Engineer: The target is a carrier domain-containing protein from Micromonospora, possibly just one domain of it. Its binding site is mostly helical, with nonpolar side chains flanked by polar and charged ones.

The target sequence is: MTGLPEPTGLHEPVAAILRDEVLAAVLPGLDVQPTANLFESGADSLALIRLVNRANRVFEVEVDAAAFFQQPTSDVLTRLVVDQLQGGTGPGAAQ

The starting design, a 64-residue minibinder, is: PSKEEKVEEVLEAFTNPDFRARLVGADGDDTFVFTVTPKSPKAKEKAKEVARFISGIIKEIVAQ

How do the two meet?

Analyst: All structures and binding changes here are computed, with no measurement to confirm them. The binder's first helix lies against target L46, I49, R50, V52 and N53, and reaches A65, A66 and F69. The following loop touches target E62, while the second helix meets target S45, D64 and F69. Each variant is compared with the parent sequence, meaning the best design up to that point.

Engineer: What does Q64N do?

Analyst: Computed binding is about level, so the parent sequence stays. Binder Q64, at the end of the chain, only grazes target D44, and the shorter asparagine has no lasting contact. There seems to be little to lose here.

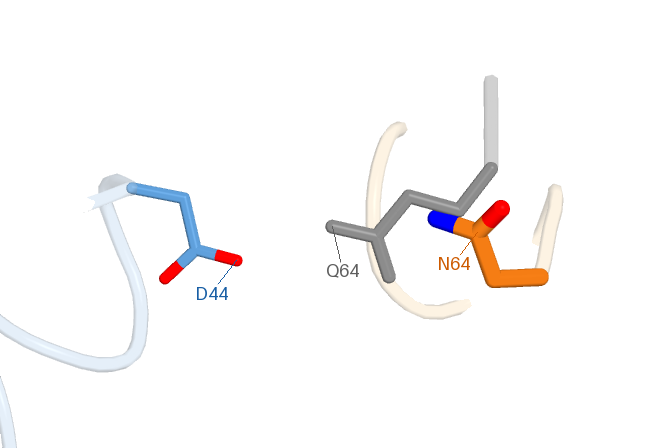
Q64N is shown near target D44, with the old side chain gray, the new one orange and target residues blue. Throughout, dashed lines are the polar contacts of just the one model drawn; the discussion ignores those that don't recur across predictions.

Engineer: And E9A?

Analyst: It scores far below the parent sequence. Binder E9, in the first helix, forms a salt bridge with target R50 and a backbone hydrogen bond with target N53. With alanine, the binder has no reliable placement on the target. A methyl group cannot pair with arginine, which probably accounts for part of the loss.

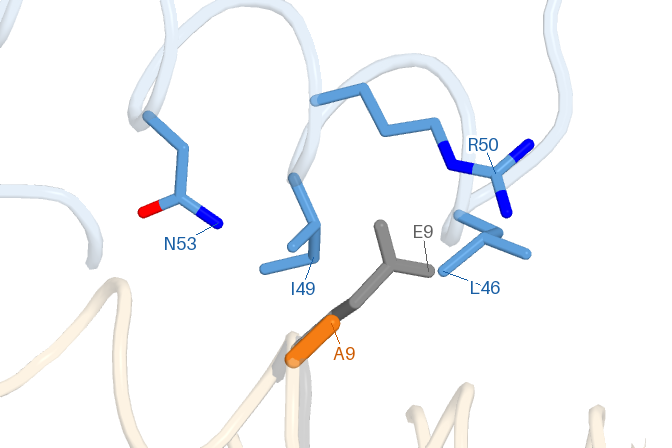
E9A is overlaid on the parent sequence's pose, beside target L46, I49, R50 and N53.

Engineer: What about V10N together with E49Q?

Analyst: The pair is predicted to weaken binding greatly. Binder V10 rests against target I49, whereas binder E49, in the second helix, has no steady partner. The variant's position is uncertain. A polar amide facing isoleucine is a plausible cause, but neither replacement is tested alone.

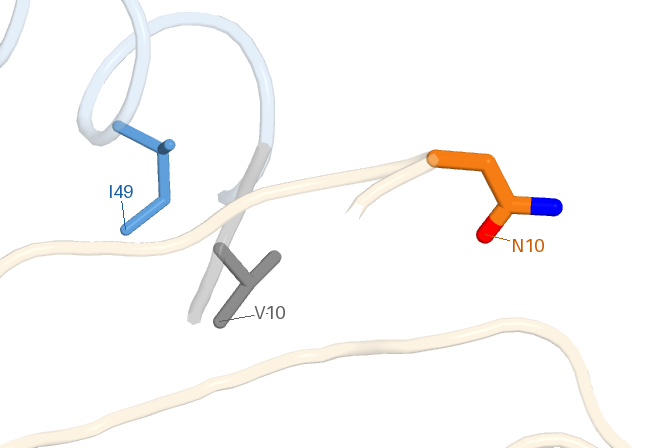
V10N is overlaid on the parent sequence's pose, beside target I49.

Engineer: How does T35E fare?

Analyst: Computed binding goes up, and this variant becomes the parent sequence. Position 35 lies in the binder's second strand, where neither threonine nor the negatively charged glutamate keeps contact with the target. The contacts do not explain the gain.

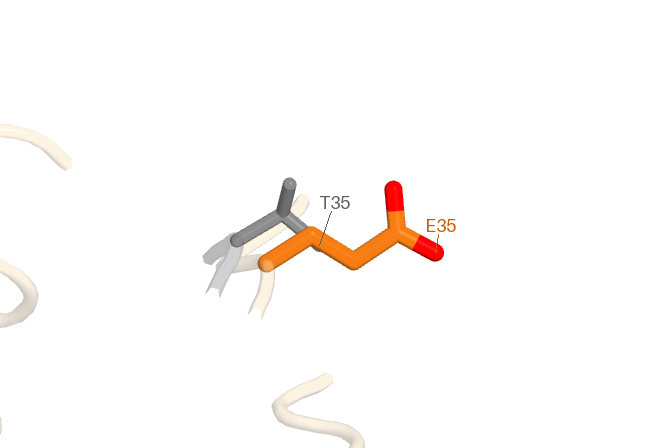
T35E is shown with no target residue close enough to draw.

Engineer: What happens with A13M?

Analyst: Computed binding goes down sharply. Binder A13, in the first helix, sits against target I49 and makes a backbone hydrogen bond with target N53. Methionine leaves no dependable bound arrangement, suggesting that the chains approach too closely here for a long side chain.

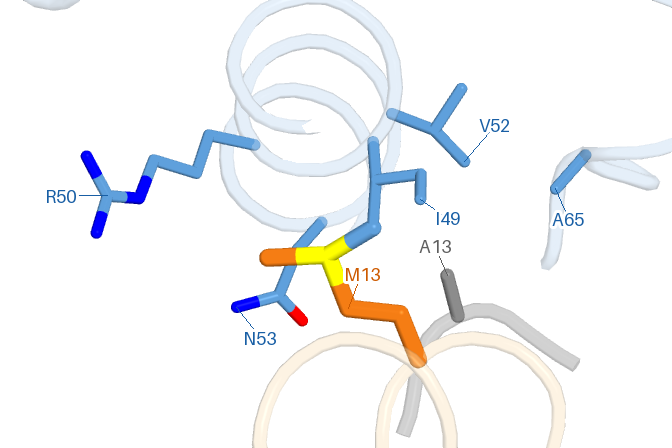
A13M is shown with target I49, R50, V52, N53 and A65.

Engineer: And A13E?

Analyst: By the score, it is far inferior. Alanine's fit against target I49 gives way to an unsettled complex. Glutamate adds both length and charge beside a nonpolar surface, and either could be costly.

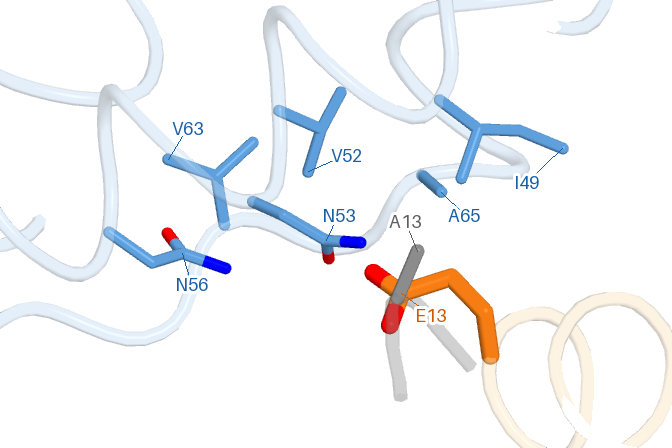
A13E appears among target I49, V52, N53, N56, V63 and A65.

Engineer: What comes of E9N?

Analyst: This replacement is predicted to weaken binding severely. The binder's salt bridge to target R50 is no longer possible, and no clear docking emerges. Asparagine is polar, but it is neutral and one carbon shorter than glutamate, so it may lack reach as well as charge.

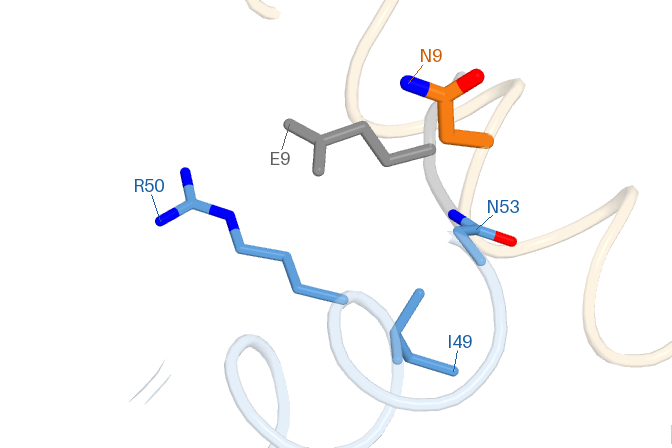
E9N is shown with target I49, R50 and N53.

Engineer: How about E9Y?

Analyst: It scores well below the parent sequence, a large drop. Glutamate both lies against target R50 and complements its charge. Tyrosine substitutes a rigid, neutral ring that may fit poorly, though the binder's placement is too uncertain to say how.

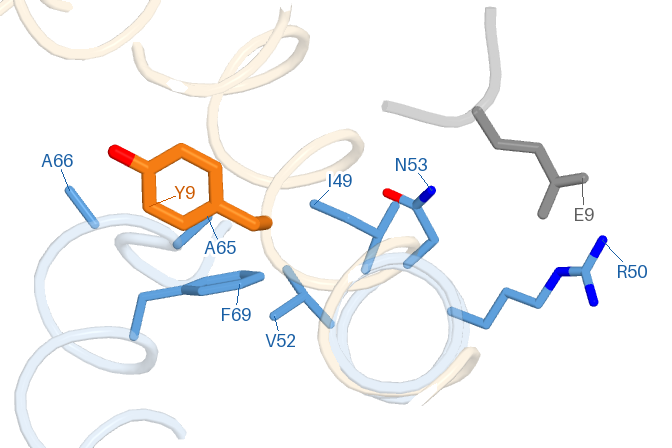
E9Y is overlaid on the parent sequence's pose, with target residues including I49, R50 and N53.

Engineer: What does A13W give?

Analyst: A steep fall in computed binding. Where the binder's alanine tucks against target I49 near N53, tryptophan would need room for two fused rings. No trustworthy complex is predicted, and crowding is the likely reason.

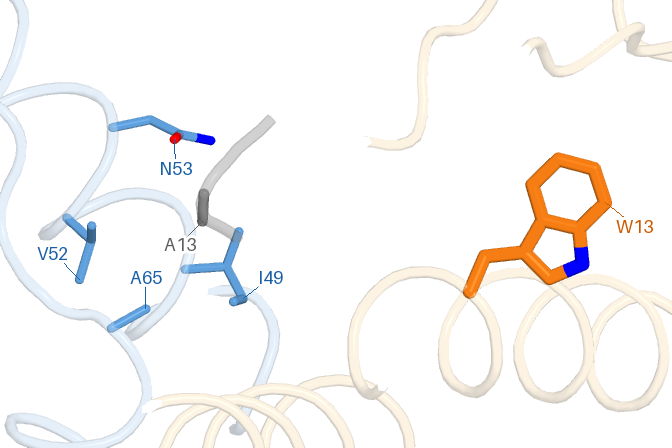
A13W is overlaid on the parent sequence's pose, beside target I49, V52, N53 and A65.

Engineer: And P17K?

Analyst: It scores above the parent sequence and is carried forward with T35E. In the binder loop after the first helix, proline simply leans on target E62, whereas lysine makes a backbone hydrogen bond with it. Removing proline's ring frees a backbone NH and loosens the loop, which may permit that bond. Lysine's charge could also suit the acidic neighbor, although no salt bridge is predicted.

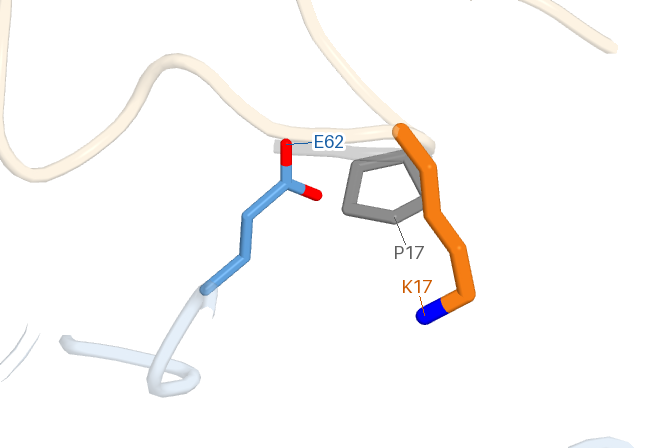
P17K is shown beside target E62.

Engineer: What about A13L with E60D?

Analyst: Together they send computed binding far down. Binder A13 nestles against target I49 and V52, and binder E60, in the second helix, hydrogen bonds to target S45. The variant cannot be placed with confidence. Leucine's bulk would fit the pattern at position 13, but the shorter reach of aspartate may contribute too.

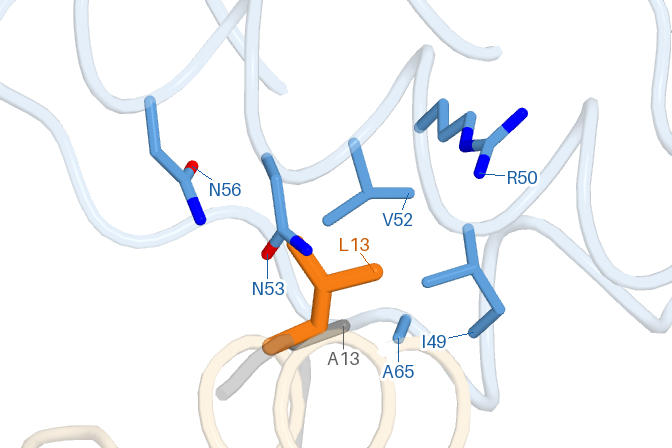
A13L is overlaid on the parent sequence's pose, with target residues including I49, V52 and N53.

Engineer: How does F14Y compare?

Analyst: It is far inferior by the score. Binder F14, in the first helix, contacts target I49, A65 and A66, and tyrosine keeps those same partners, so the contacts alone do not explain the drop. One possibility is that the added hydroxyl sheds water in this nonpolar patch without gaining a hydrogen bond.

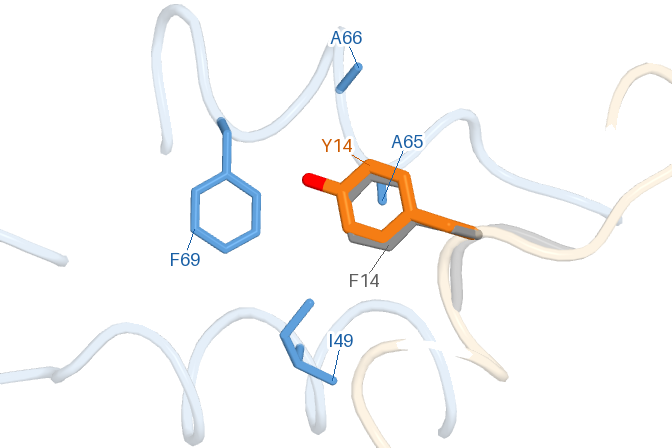
F14Y appears with target I49, A65, A66 and F69.

Engineer: What is the result for E9W?

Analyst: Computed binding goes down. Tryptophan lies against target L46 and R50 and keeps the backbone hydrogen bond to target N53, but the salt bridge is gone. Its broad ring may recover some of the loss through packing, which would explain a milder drop than with alanine, asparagine or tyrosine.

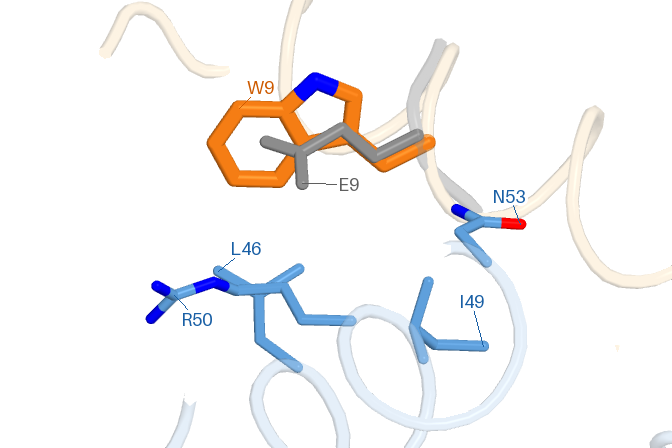
E9W is shown with target L46, I49, R50 and N53.

Engineer: And E9Y combined with I57F?

Analyst: That variant scores far below the parent sequence. Binder E9 pairs with target R50, while binder I57, in the second helix, fits against target S45, I49 and F69. With both replaced, the docking is unresolved. E9Y alone already causes a large predicted loss in an earlier parent sequence, so this says little about I57F.

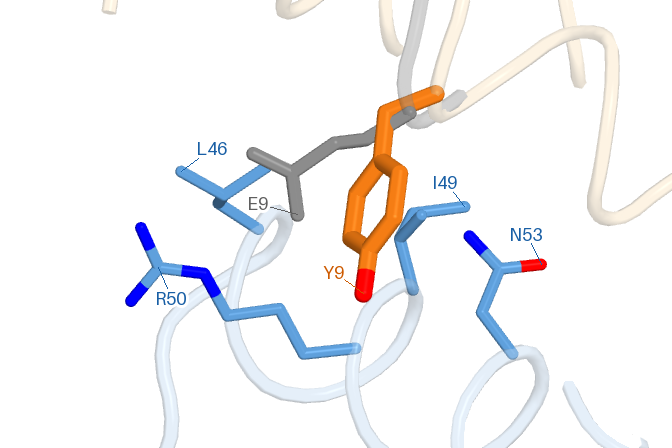
E9Y appears beside target L46, I49, R50 and N53.

Engineer: What does E12H do?

Analyst: It is predicted to weaken binding. In the parent sequence, E12 of the binder's first helix rests on target N53 and forms a salt bridge with target R57. Histidine only brushes N53 and loses the bridge. Being mostly neutral, it is probably a poorer partner for arginine.

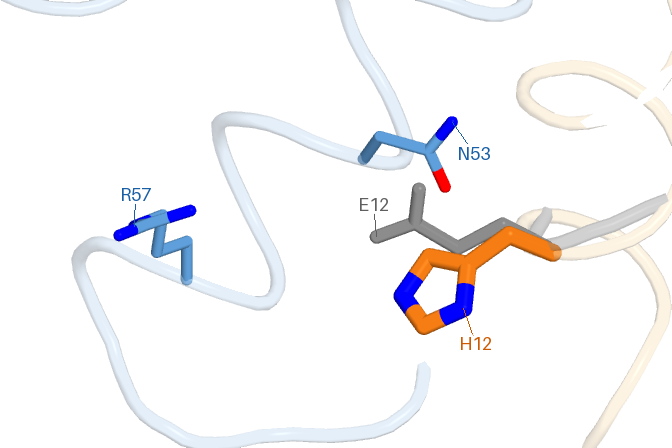
E12H is shown with target N53 and R57.

Engineer: How about I57M?

Analyst: Computed binding drops a long way. Methionine still touches target I49 and F69 but loses isoleucine's contact with target S45. Both side chains are nonpolar, so shape appears to matter: branched isoleucine may fill this space better than a flexible, unbranched chain.

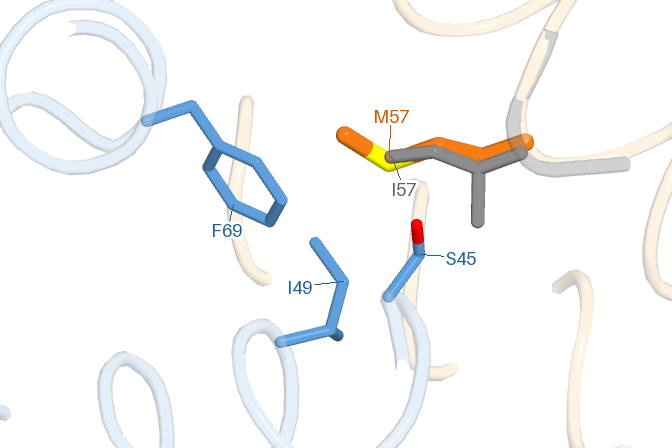
I57M appears with target S45, I49 and F69.

Engineer: And E9Q?

Analyst: By the score, it is inferior to the parent sequence. Glutamine keeps the backbone bond to target N53 and trades the salt bridge with target R50 for a hydrogen bond. Elsewhere, binder I57 loses contact with target I49. Since glutamine is nearly the same size as glutamate, the comparison suggests that the charge itself is useful.

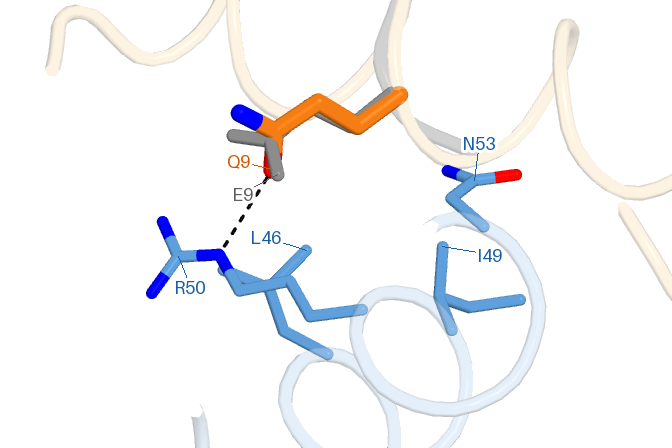
E9Q is shown with target L46, I49, R50 and N53.

Engineer: What about E12D with E35T?

Analyst: The combination is predicted to weaken binding greatly. Aspartate keeps the charge at binder position 12, yet loses the salt bridge to target R57 and scarcely reaches target N53, presumably because it is shorter. E35T undoes the earlier favorable replacement, with no steady target contact before or after. Both may share in the loss.

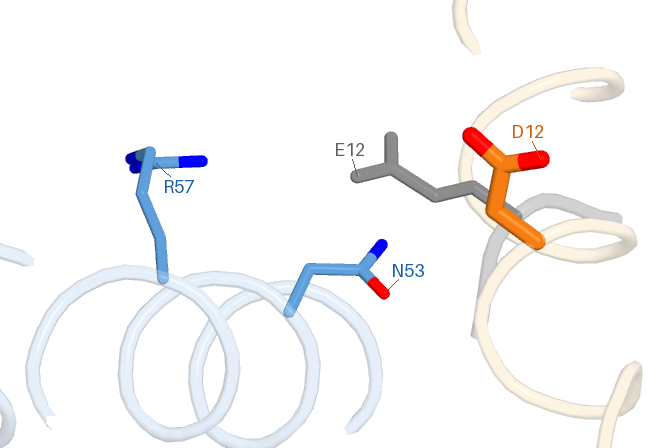
E12D appears beside target N53 and R57.

Engineer: How do F19V and D27K fare together?

Analyst: Computed binding goes up greatly, and both are kept. They sit in the binder's first strand, and neither position holds a target contact before or after. Elsewhere, binder F14 gains contact with target F69, binder E49 with target A66, and binder F53 with target Q70, while binder N16 loses its contact with target E62. A smaller nonpolar side chain and a reversed charge might let the helices settle differently, but that is an inference, and neither replacement can be credited alone.

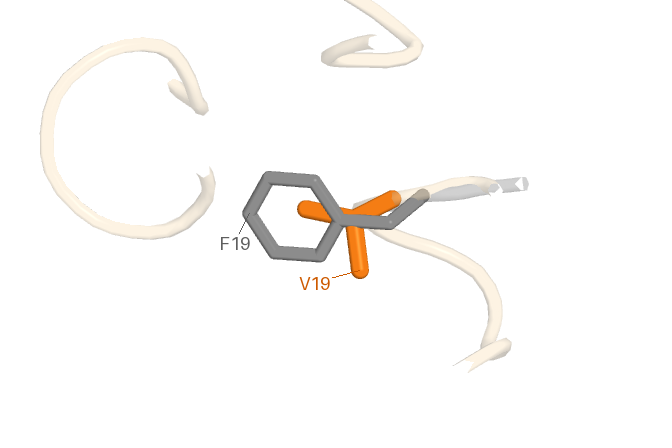
F19V is shown with no target residue close enough to draw.

Engineer: Which design is best overall?

Analyst: The one carrying T35E, P17K, F19V and D27K, which scores far above the start and has a confidently predicted interface. Its sequence is: PSKEEKVEEVLEAFTNKDVRARLVGAKGDDTFVFEVTPKSPKAKEKAKEVARFISGIIKEIVAQ

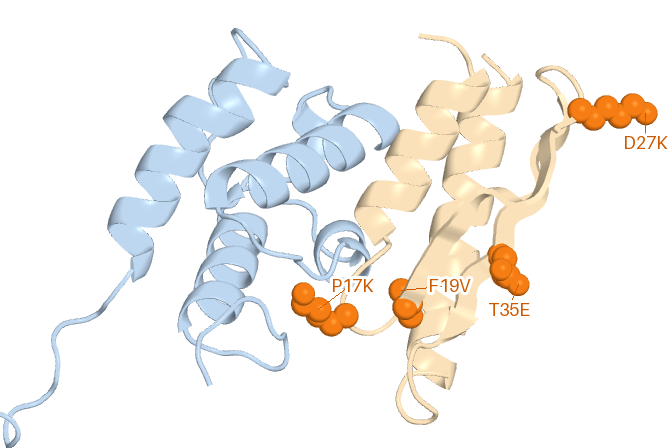
The whole final complex is shown with the target pale blue, the binder pale orange and side chains that differ from the start as orange spheres.

Engineer: So what does this target want from a binder?

Analyst: The predictions favor a closely fitted nonpolar center. Binder V10, A13, F14 and I57 gather around target I49, while binder F14, F53 and I57 cover target F69. Among the residues tried, they prefer small alanine at 13, a ring without a hydroxyl at 14 and branched isoleucine at 57. The evidence for valine at 10 comes only from a paired replacement.

Around that center, they favor glutamates at binder positions 9 and 12, with the charge and length to meet target R50 and R57, and lysine over proline at 17, beside target E62. Further modelled contacts join binder K6 to target L46, binder K46 to target D64, binder E49 to target Q70 and binder E60 to target S45, though no variant isolates their value. Away from the interface, the predictions favor binder E35 and the pairing of V19 with K27.

They argue against adding bulk at binder position 13, putting polar groups into the nonpolar center, or giving up either salt bridge to the target's arginines. Even conservative replacements such as F14Y and I57M carry a large cost in computed binding.